The target is a bacterial polymerase nucleotidyl transferase domain-containing protein.

Target sequence: MKTTQTLILEYLSDKKSEFGQKYYINKFGLFGSFARNEQTKNSDIDIIYILEKGKKITYFELFELEKILEKRFNRKIELINFKYLNPIIKYKSLKDIIYV

Starting nanobody, numbered sequentially along the chain: QVQLQESGGGLVQAGGSLRLSCAASGRTLGIIAMGWFRQAPGKEREFVATIILVDGTTYYTDSVKGRFTISRDNAKNTVYLQMNSLKPDDTAVYYCAAARPVPSDDGDQREYEYWGQGTQVTVSS

Computed backbone of the complex, before any changes:
């Protein structure tokens, strides 16, 4: 019903094996306003991903995953490669990230 | 999504310099790399340079090495292409491009999801 931190984390946990096999994603993390419980009705959902060592993901695969998550949560999704996260944001967000 | 806006193109004599800028706006948090491609009249679009935003790692096509420098200002979500020692063969429309996945070092345009409208660079002899 209402998108909450708990609903996002439960869904990602439930889908971890499926998305991991399909997109070579080793780990997901929630960050941003939803990770801090500071979200509003208009907040995007910020999700970091960590790829399996030596694996790549295409932008078509990222777009597909983005749309699956947008449909599930009826919100804009931003998928971010943790290794390449902007250093300013990374520094501010490290303690807030919730891994599944 | 992401919009890319180029600026700084124009007409310059051979041996001269130009600096191109590309500003990214929108949902930029997931962008890993930004770069430049160019298309001369009657030719296919070709790779010029790219930069990995997080660490400043750069890649260049061979024909521009030593003459062109790509740089970034992450606070402004902007990348620059400094073009020195310009030659008539550098005449082209220059396109800014952005990638969410990590691009290869060979400039495969199929890895770039977002594209600007292009800016004309004309180098006269």
């Amino acid at each position: 019903m209402k998108t909450t931190q708990t609903l996002i984390l439960e869904y990602l946990s439930d889908k971890k094996s499926e998305f991991g096999q399909k997109y070579y994603i080793n780990k997901f993390g929630l960050f941003g306003s939803f990770a801090r419980n500071e979200q509003t009705k208009n907040s995007d959902i910020d999700i970091i991903y960590i790829l399996e060592k030596g694996k790549k993901i295409t932008y078509f695969e990222l777009f597909e995953l983005e749309k699956i998550l947008e449909k599930r949560f009826n919100r804009k999704i931003e998928l971010i490669n943790f290794k390449y996260l902007n250093p300013i944001i990374k520094y501010k967000s490290l303690k807030d990230i919730i891994y599944v | 999504q992401v919009q890319l806006q180029e600026s700084g193109g124009g007409l310059v004599q051979a041996g001269g310099s130009l600096r191109l800028s590309c500003a990214a706006s929108g949902r930029t948090l997931g962008i890993i790399a930004m770069g430049w491609f160019r298309q001369a009249p009657g030719k296919e679009r070709e790779f010029v340079a790219t930069i990995i935003l997080v660490d400043g790692t750069t890649y260049y096509t061979d024909s521009v090495k030593g003459r062109f420098t790509i740089s970034r200002d992450n606070a402004k979500n902007t990348v620059y292409l400094q073009m020195n020692s310009l030659k008539p063969d550098d005449t082209a429309v220059y396109y800014c491009a952005a990638a969410r996945p990590v691009p290869s070092d060979d400039g495969d345009q199929r890895e770039y999801e977002y594209w600007g409208q292009g800016t004309q660079v004309t180098v006269s002899s």

All structures and binding outcomes here are computer predictions, not measurements.

What happens with V54I in CDR2 plus V102F and E113Y in CDR3? The original side chains touch the target's Y84 and P87, Y84, and Y59, respectively.

Result: The variant is predicted to be very harmful, with no reliable binding arrangement. All three side chains grow, so crowding is possible. The starting design remains the baseline, which changes only when a variant beats it.

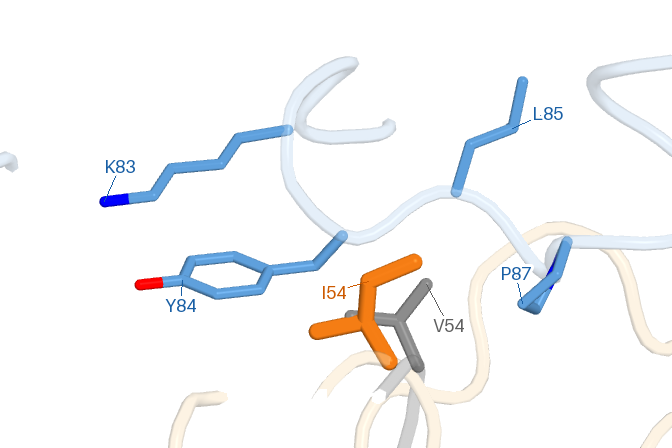
V54I near target Y84 and P87, with the old side chain gray, the new one orange and target residues blue. Here and below, any dashes link polar atoms that lie close in one sampled model; the discussion ignores those that don't recur across predictions.

How do I52T, R110T and E111T fare? I52 in CDR2 rests against target Y84, while the two CDR3 residues graze target Y59.

Result: They underperform badly in silico, and the placement becomes uncertain. Reduced nonpolar contact at 52 may contribute.

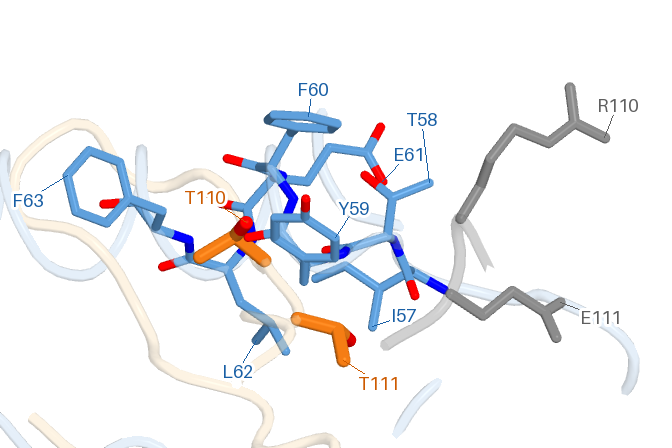
R110T and E111T, overlaid on the earlier pose, near target Y59 and F60.

What about R27F, G30K and I32P, all in CDR1? R27 touches target E78, G30 hydrogen-bonds to it through the backbone, and I32 meets target N81 and Y84.

Result: The combination is computed to be strongly unfavorable, leaving no dependable pose. Losing flexible glycine and adding rigid proline could reshape the loop, though no swap is isolated.

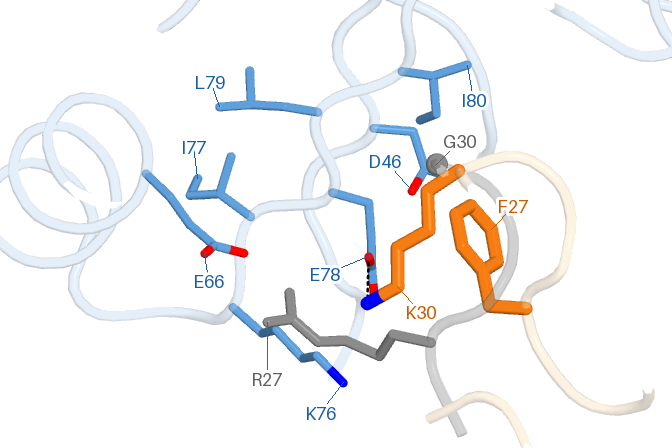
R27F and G30K near target D46, K76 and E78.

What follows from R100K, R110K and Y112V in CDR3? R100 touches target L62 and forms a salt bridge with E66; the other two skim target Y59.

Result: The variant falls far below the baseline in silico and cannot be placed reliably. Both lysines preserve the charge, and the contacts offer no clear explanation.

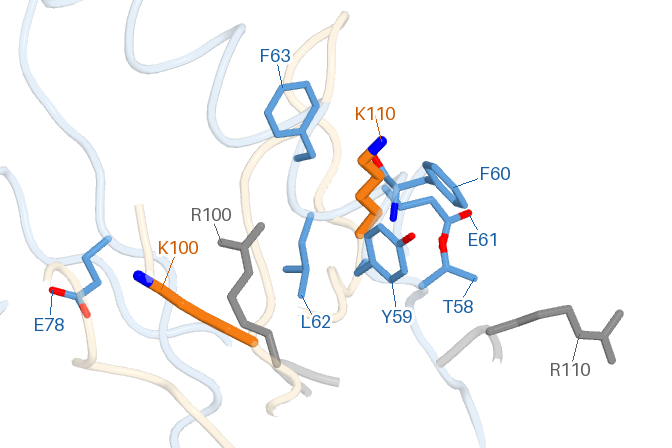
R100K and R110K, overlaid on the earlier pose, near target Y59 and L62.

What does V102L do alone? This CDR3 valine lies against target Y84.

Result: The swap is predicted to be helpful and enters the baseline. Leucine keeps the Y84 contact and binder P101 gains target I57, though binder R27 nears the like-charged target K76. The longer side chain may settle the loop better.

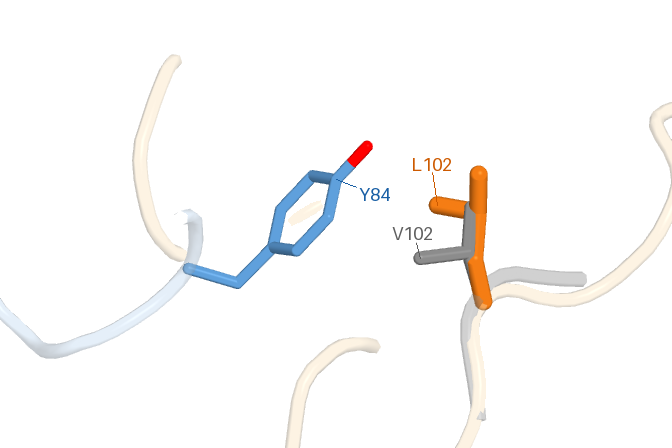
V102L beside target Y84.

Now, what of V54S, P101Y and E113A? V54 touches target Y84 and P87, P101 in CDR3 covers target I57, T58, Y59 and L62, and E113 meets Y59.

Result: Considerable harm is predicted, with no trustworthy pose. Tyrosine may be too bulky at 101, while the other swaps remove contact surface.

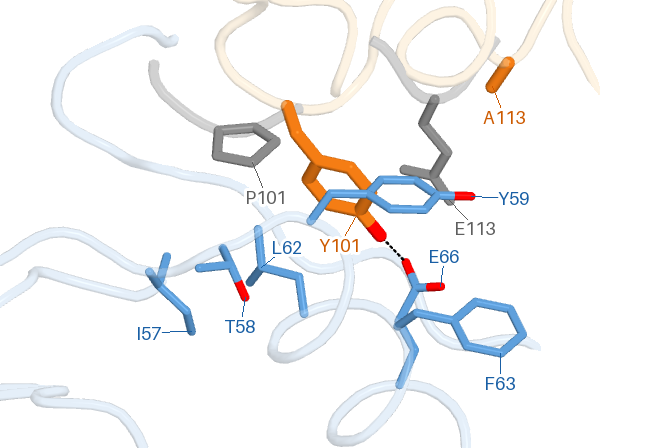
P101Y and E113A near target I57, T58, Y59 and L62.

How does R27D behave with Y112I? R27 forms a salt bridge with target D44 and also touches K76 and E78; Y112 only brushes target Y59.

Result: The pair is computed to be highly unfavorable, and no clear complex emerges. Aspartate would plausibly be repelled by D44 and E78, although losing Y112 may also matter.

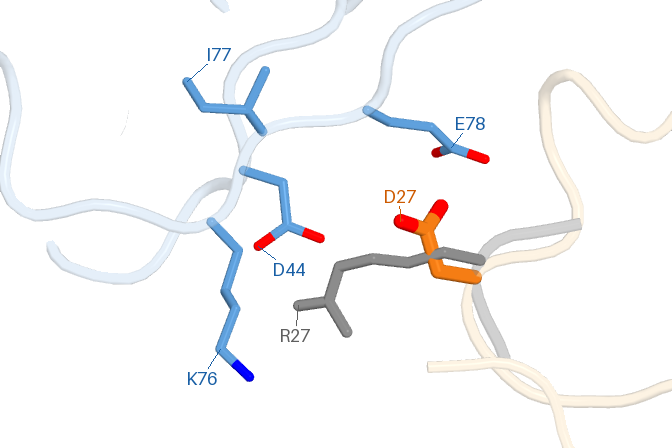
R27D, overlaid on the earlier pose, near target D44, K76 and E78.

What changes with I52V and R110N? I52 leans on target Y84, and R110 lies at the edge of target Y59.

Result: This variant underperforms in silico. Both contacts persist, so the cause is unclear; the smaller valine may cover the ring less well.

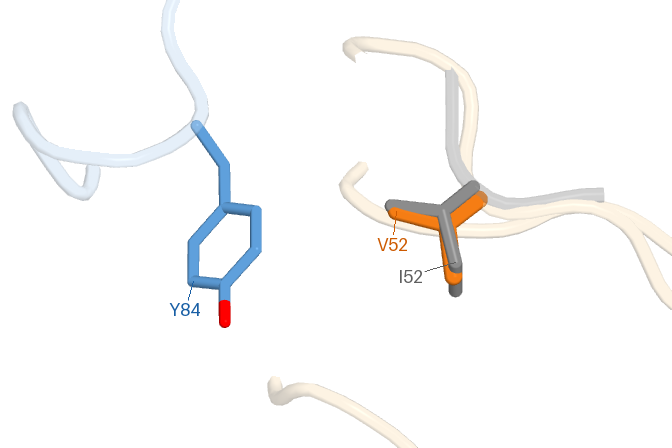
I52V beside target Y84.

And I52M by itself, at that same contact with target Y84?

Result: It is computed to be unfavorable. Methionine holds no lasting contact with the target, suggesting that isoleucine's branched shape suits this spot better than a flexible chain.

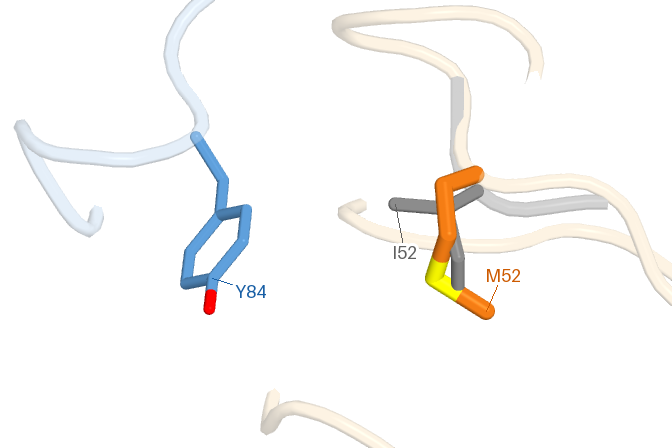
I52M near target Y84.

Where do L29I, V54G and Y112L lead? L29 in CDR1 touches target E78, I80 and I89, and its backbone hydrogen-bonds to E78. V54 meets target Y84 and P87, and Y112 grazes Y59.

Result: They are predicted to be very harmful, leaving the pose unresolved. Altered branching at 29, the missing side chain at 54 or the lost ring at 112 could each be responsible.

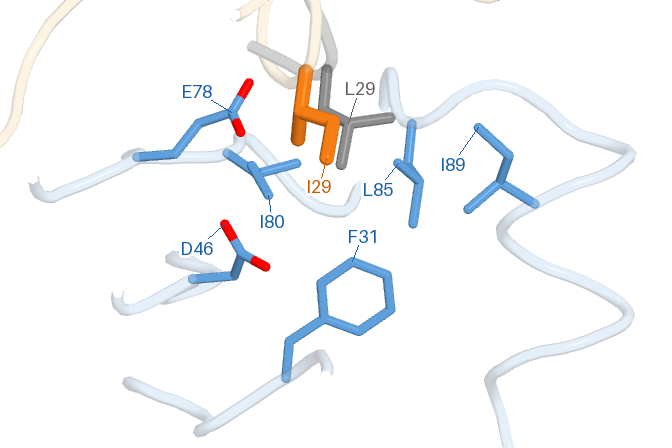
L29I, overlaid on the earlier pose, near target F31, I80 and I89.

What comes of T28R, V54L and P101I? The backbone of T28 in CDR1 hydrogen-bonds to target E78, V54 touches target Y84 and P87, and P101 spans target I57 to Y59, plus L62.

Result: The set is predicted to be harmless but no improvement, so the baseline stays. L54 keeps its contacts, I101 loses only I57, and R28 makes no stable contact. Binder R27 gains salt bridges with target D46 and E78, perhaps offsetting the loss of binder L29's backbone bond to E78.

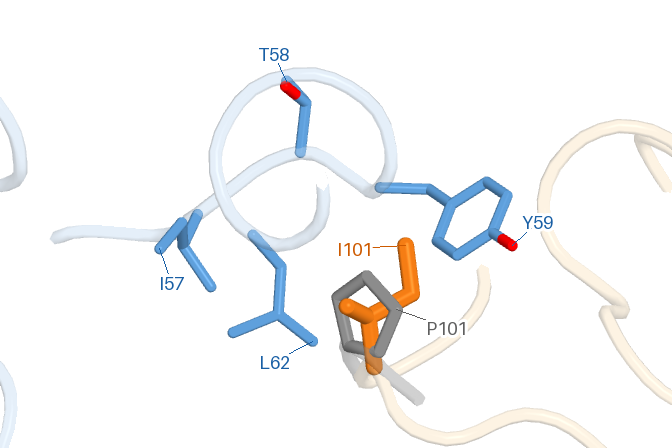
P101I near target I57, T58, Y59 and L62.

How do V54T and P101V compare, replacing the same neighbors of target Y84 and L62?

Result: The pair outperforms the baseline in silico and is carried forward. T54 keeps Y84 but releases P87, and V101 touches I57, Y59 and L62. Valine may suit this largely nonpolar patch, but the credit cannot be divided.

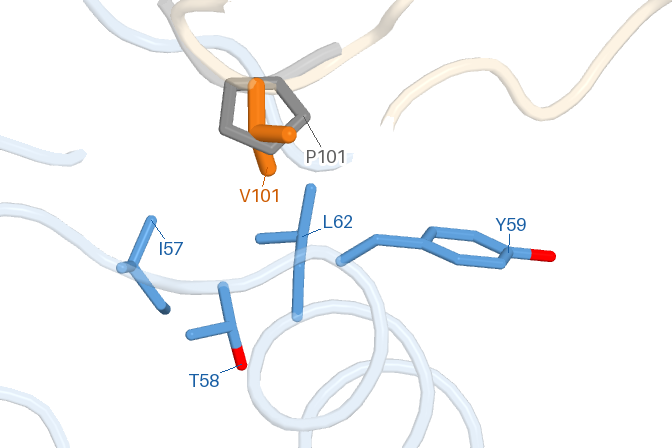
P101V near target I57, T58, Y59 and L62.

What is the effect of T57S in CDR2, where threonine has no regular contact with the target?

Result: It is computed to be neutral and is not kept. Serine also stays clear, so the missing methyl group probably matters little.

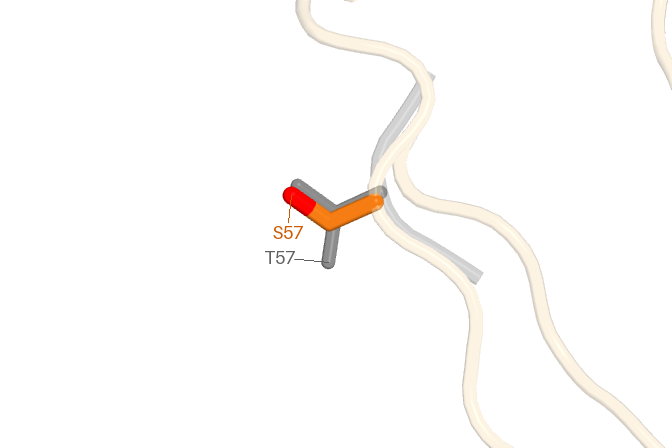
T57S, with no target residue close enough to draw.

What about R100K with R110V? R100 touches target L62 and pairs with E66, while R110 skims target Y59.

Result: The variant roughly matches the baseline in silico and is not adopted. K100 keeps the salt bridge but loses L62, V110 reaches target F60, and binder L29 and G30 lose their backbone bonds to E78. Lysine is apparently tolerable at 100, so it probably does not explain the earlier R100K variant's decline alone.

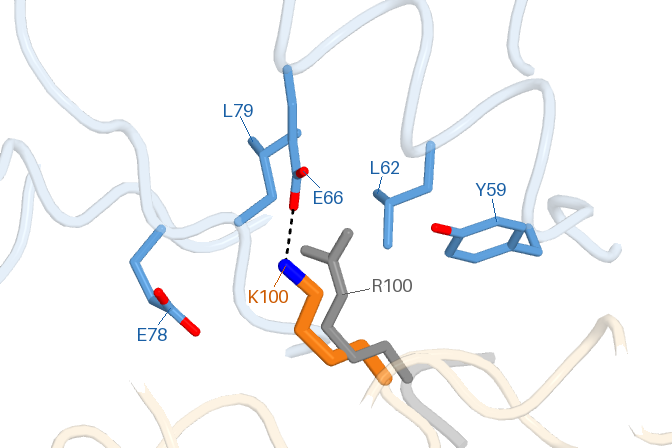
R100K near target L62 and E66.

How does V101N fare, where valine sits against target I57, Y59 and L62?

Result: The swap is computed to be strongly unfavorable. Asparagine hydrogen-bonds to the backbone of I57, and its own backbone bonds to Y59, but the L62 contact disappears. CDR1 also loses backbone bonds to target E78 and its contact with N81. The new polar bonds seem a poor trade for nonpolar packing.

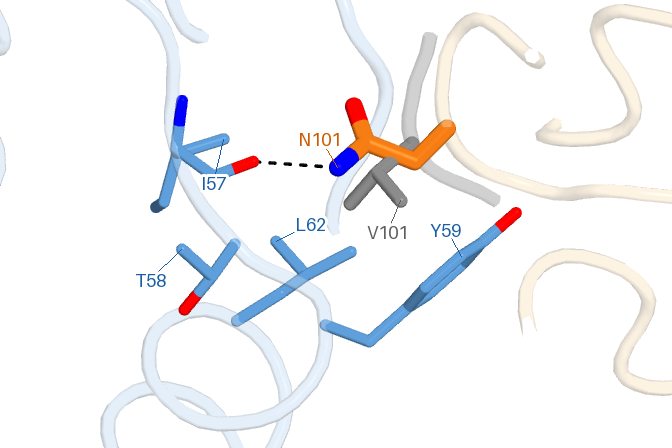
V101N near target I57, Y59 and L62.

What does E113L do at this glutamate's contact with target Y59?

Result: It is predicted to be harmful. Leucine still touches Y59, and binder R100 gains a hydrogen bond to the backbone of target L79, while binder L29 loses its bond to E78. A small shift in the pose may be responsible, but the contacts do not settle it.

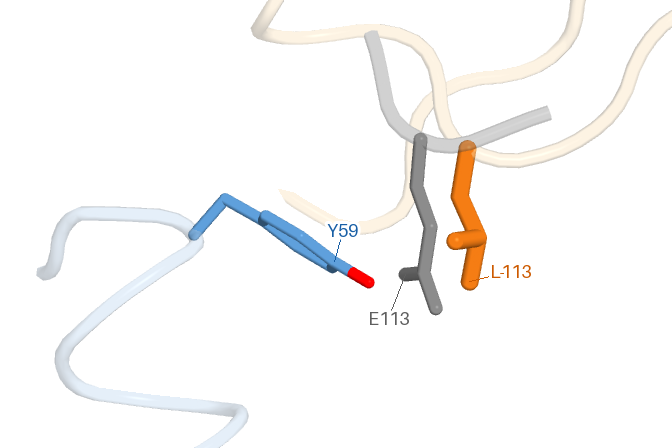
E113L beside target Y59.

What happens with G30S, L102V and E111D? G30's backbone bonds to target E78, L102 touches target K56 and Y84, and E111 has no consistent partner.

Result: The variant outperforms the baseline in silico and replaces it. S30 both hydrogen-bonds to E78 and rests against it, although binder L29 loses its bond there. The restored V102 keeps Y84, and D111 stays out of contact. Serine's hydroxyl offers a plausible reason, but no swap is isolated.

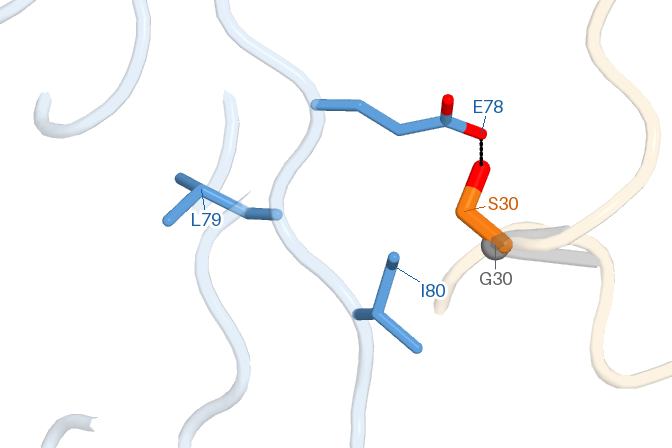
G30S near target E78, L79 and I80.

That variant is the best overall. It carries G30S, V54T, P101V and E111D, and in silico it far outperforms the starting design, with a confidently predicted interface.

Final sequence: QVQLQESGGGLVQAGGSLRLSCAASGRTLSIIAMGWFRQAPGKEREFVATIILTDGTTYYTDSVKGRFTISRDNAKNTVYLQMNSLKPDDTAVYYCAAARVVPSDDGDQRDYEYWGQGTQVTVSS

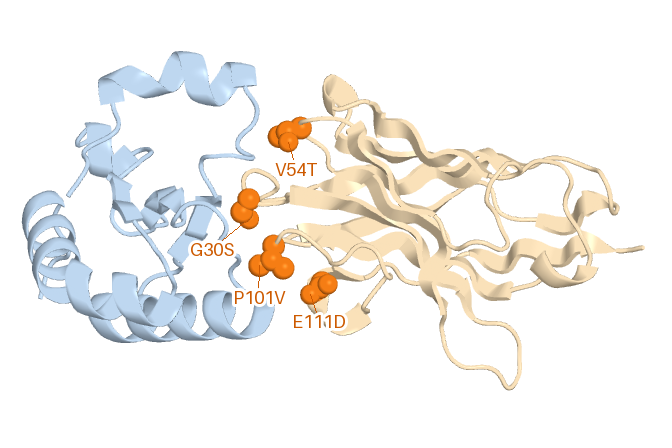
The final complex, with the target pale blue, the binder pale orange and side chains that differ from the start as orange spheres.

For this target, the predictions favor a CDR1 that pairs charge with nonpolar packing. Binder R27 forms salt bridges with target D44, D46 and E78, a small polar S30 bonds to E78, and L29 nestles among target F31, I80, L85 and I89.

Target Y84 is surrounded by binder I32, I52, T54 and V102. Isoleucine is favored at 52, threonine, valine or leucine appears acceptable at 54, and valine or leucine at 102. On the neighboring patch, the predictions favor a compact nonpolar residue at binder 101 against target I57, Y59 and L62, a positive charge at 100 facing target E66, and glutamate over leucine at 113.

They argue against methionine at 52 and asparagine at 101. Replacing R27 or Y112, or adding aromatic bulk at 101 or 102, also looks risky, though those swaps appear only in combinations.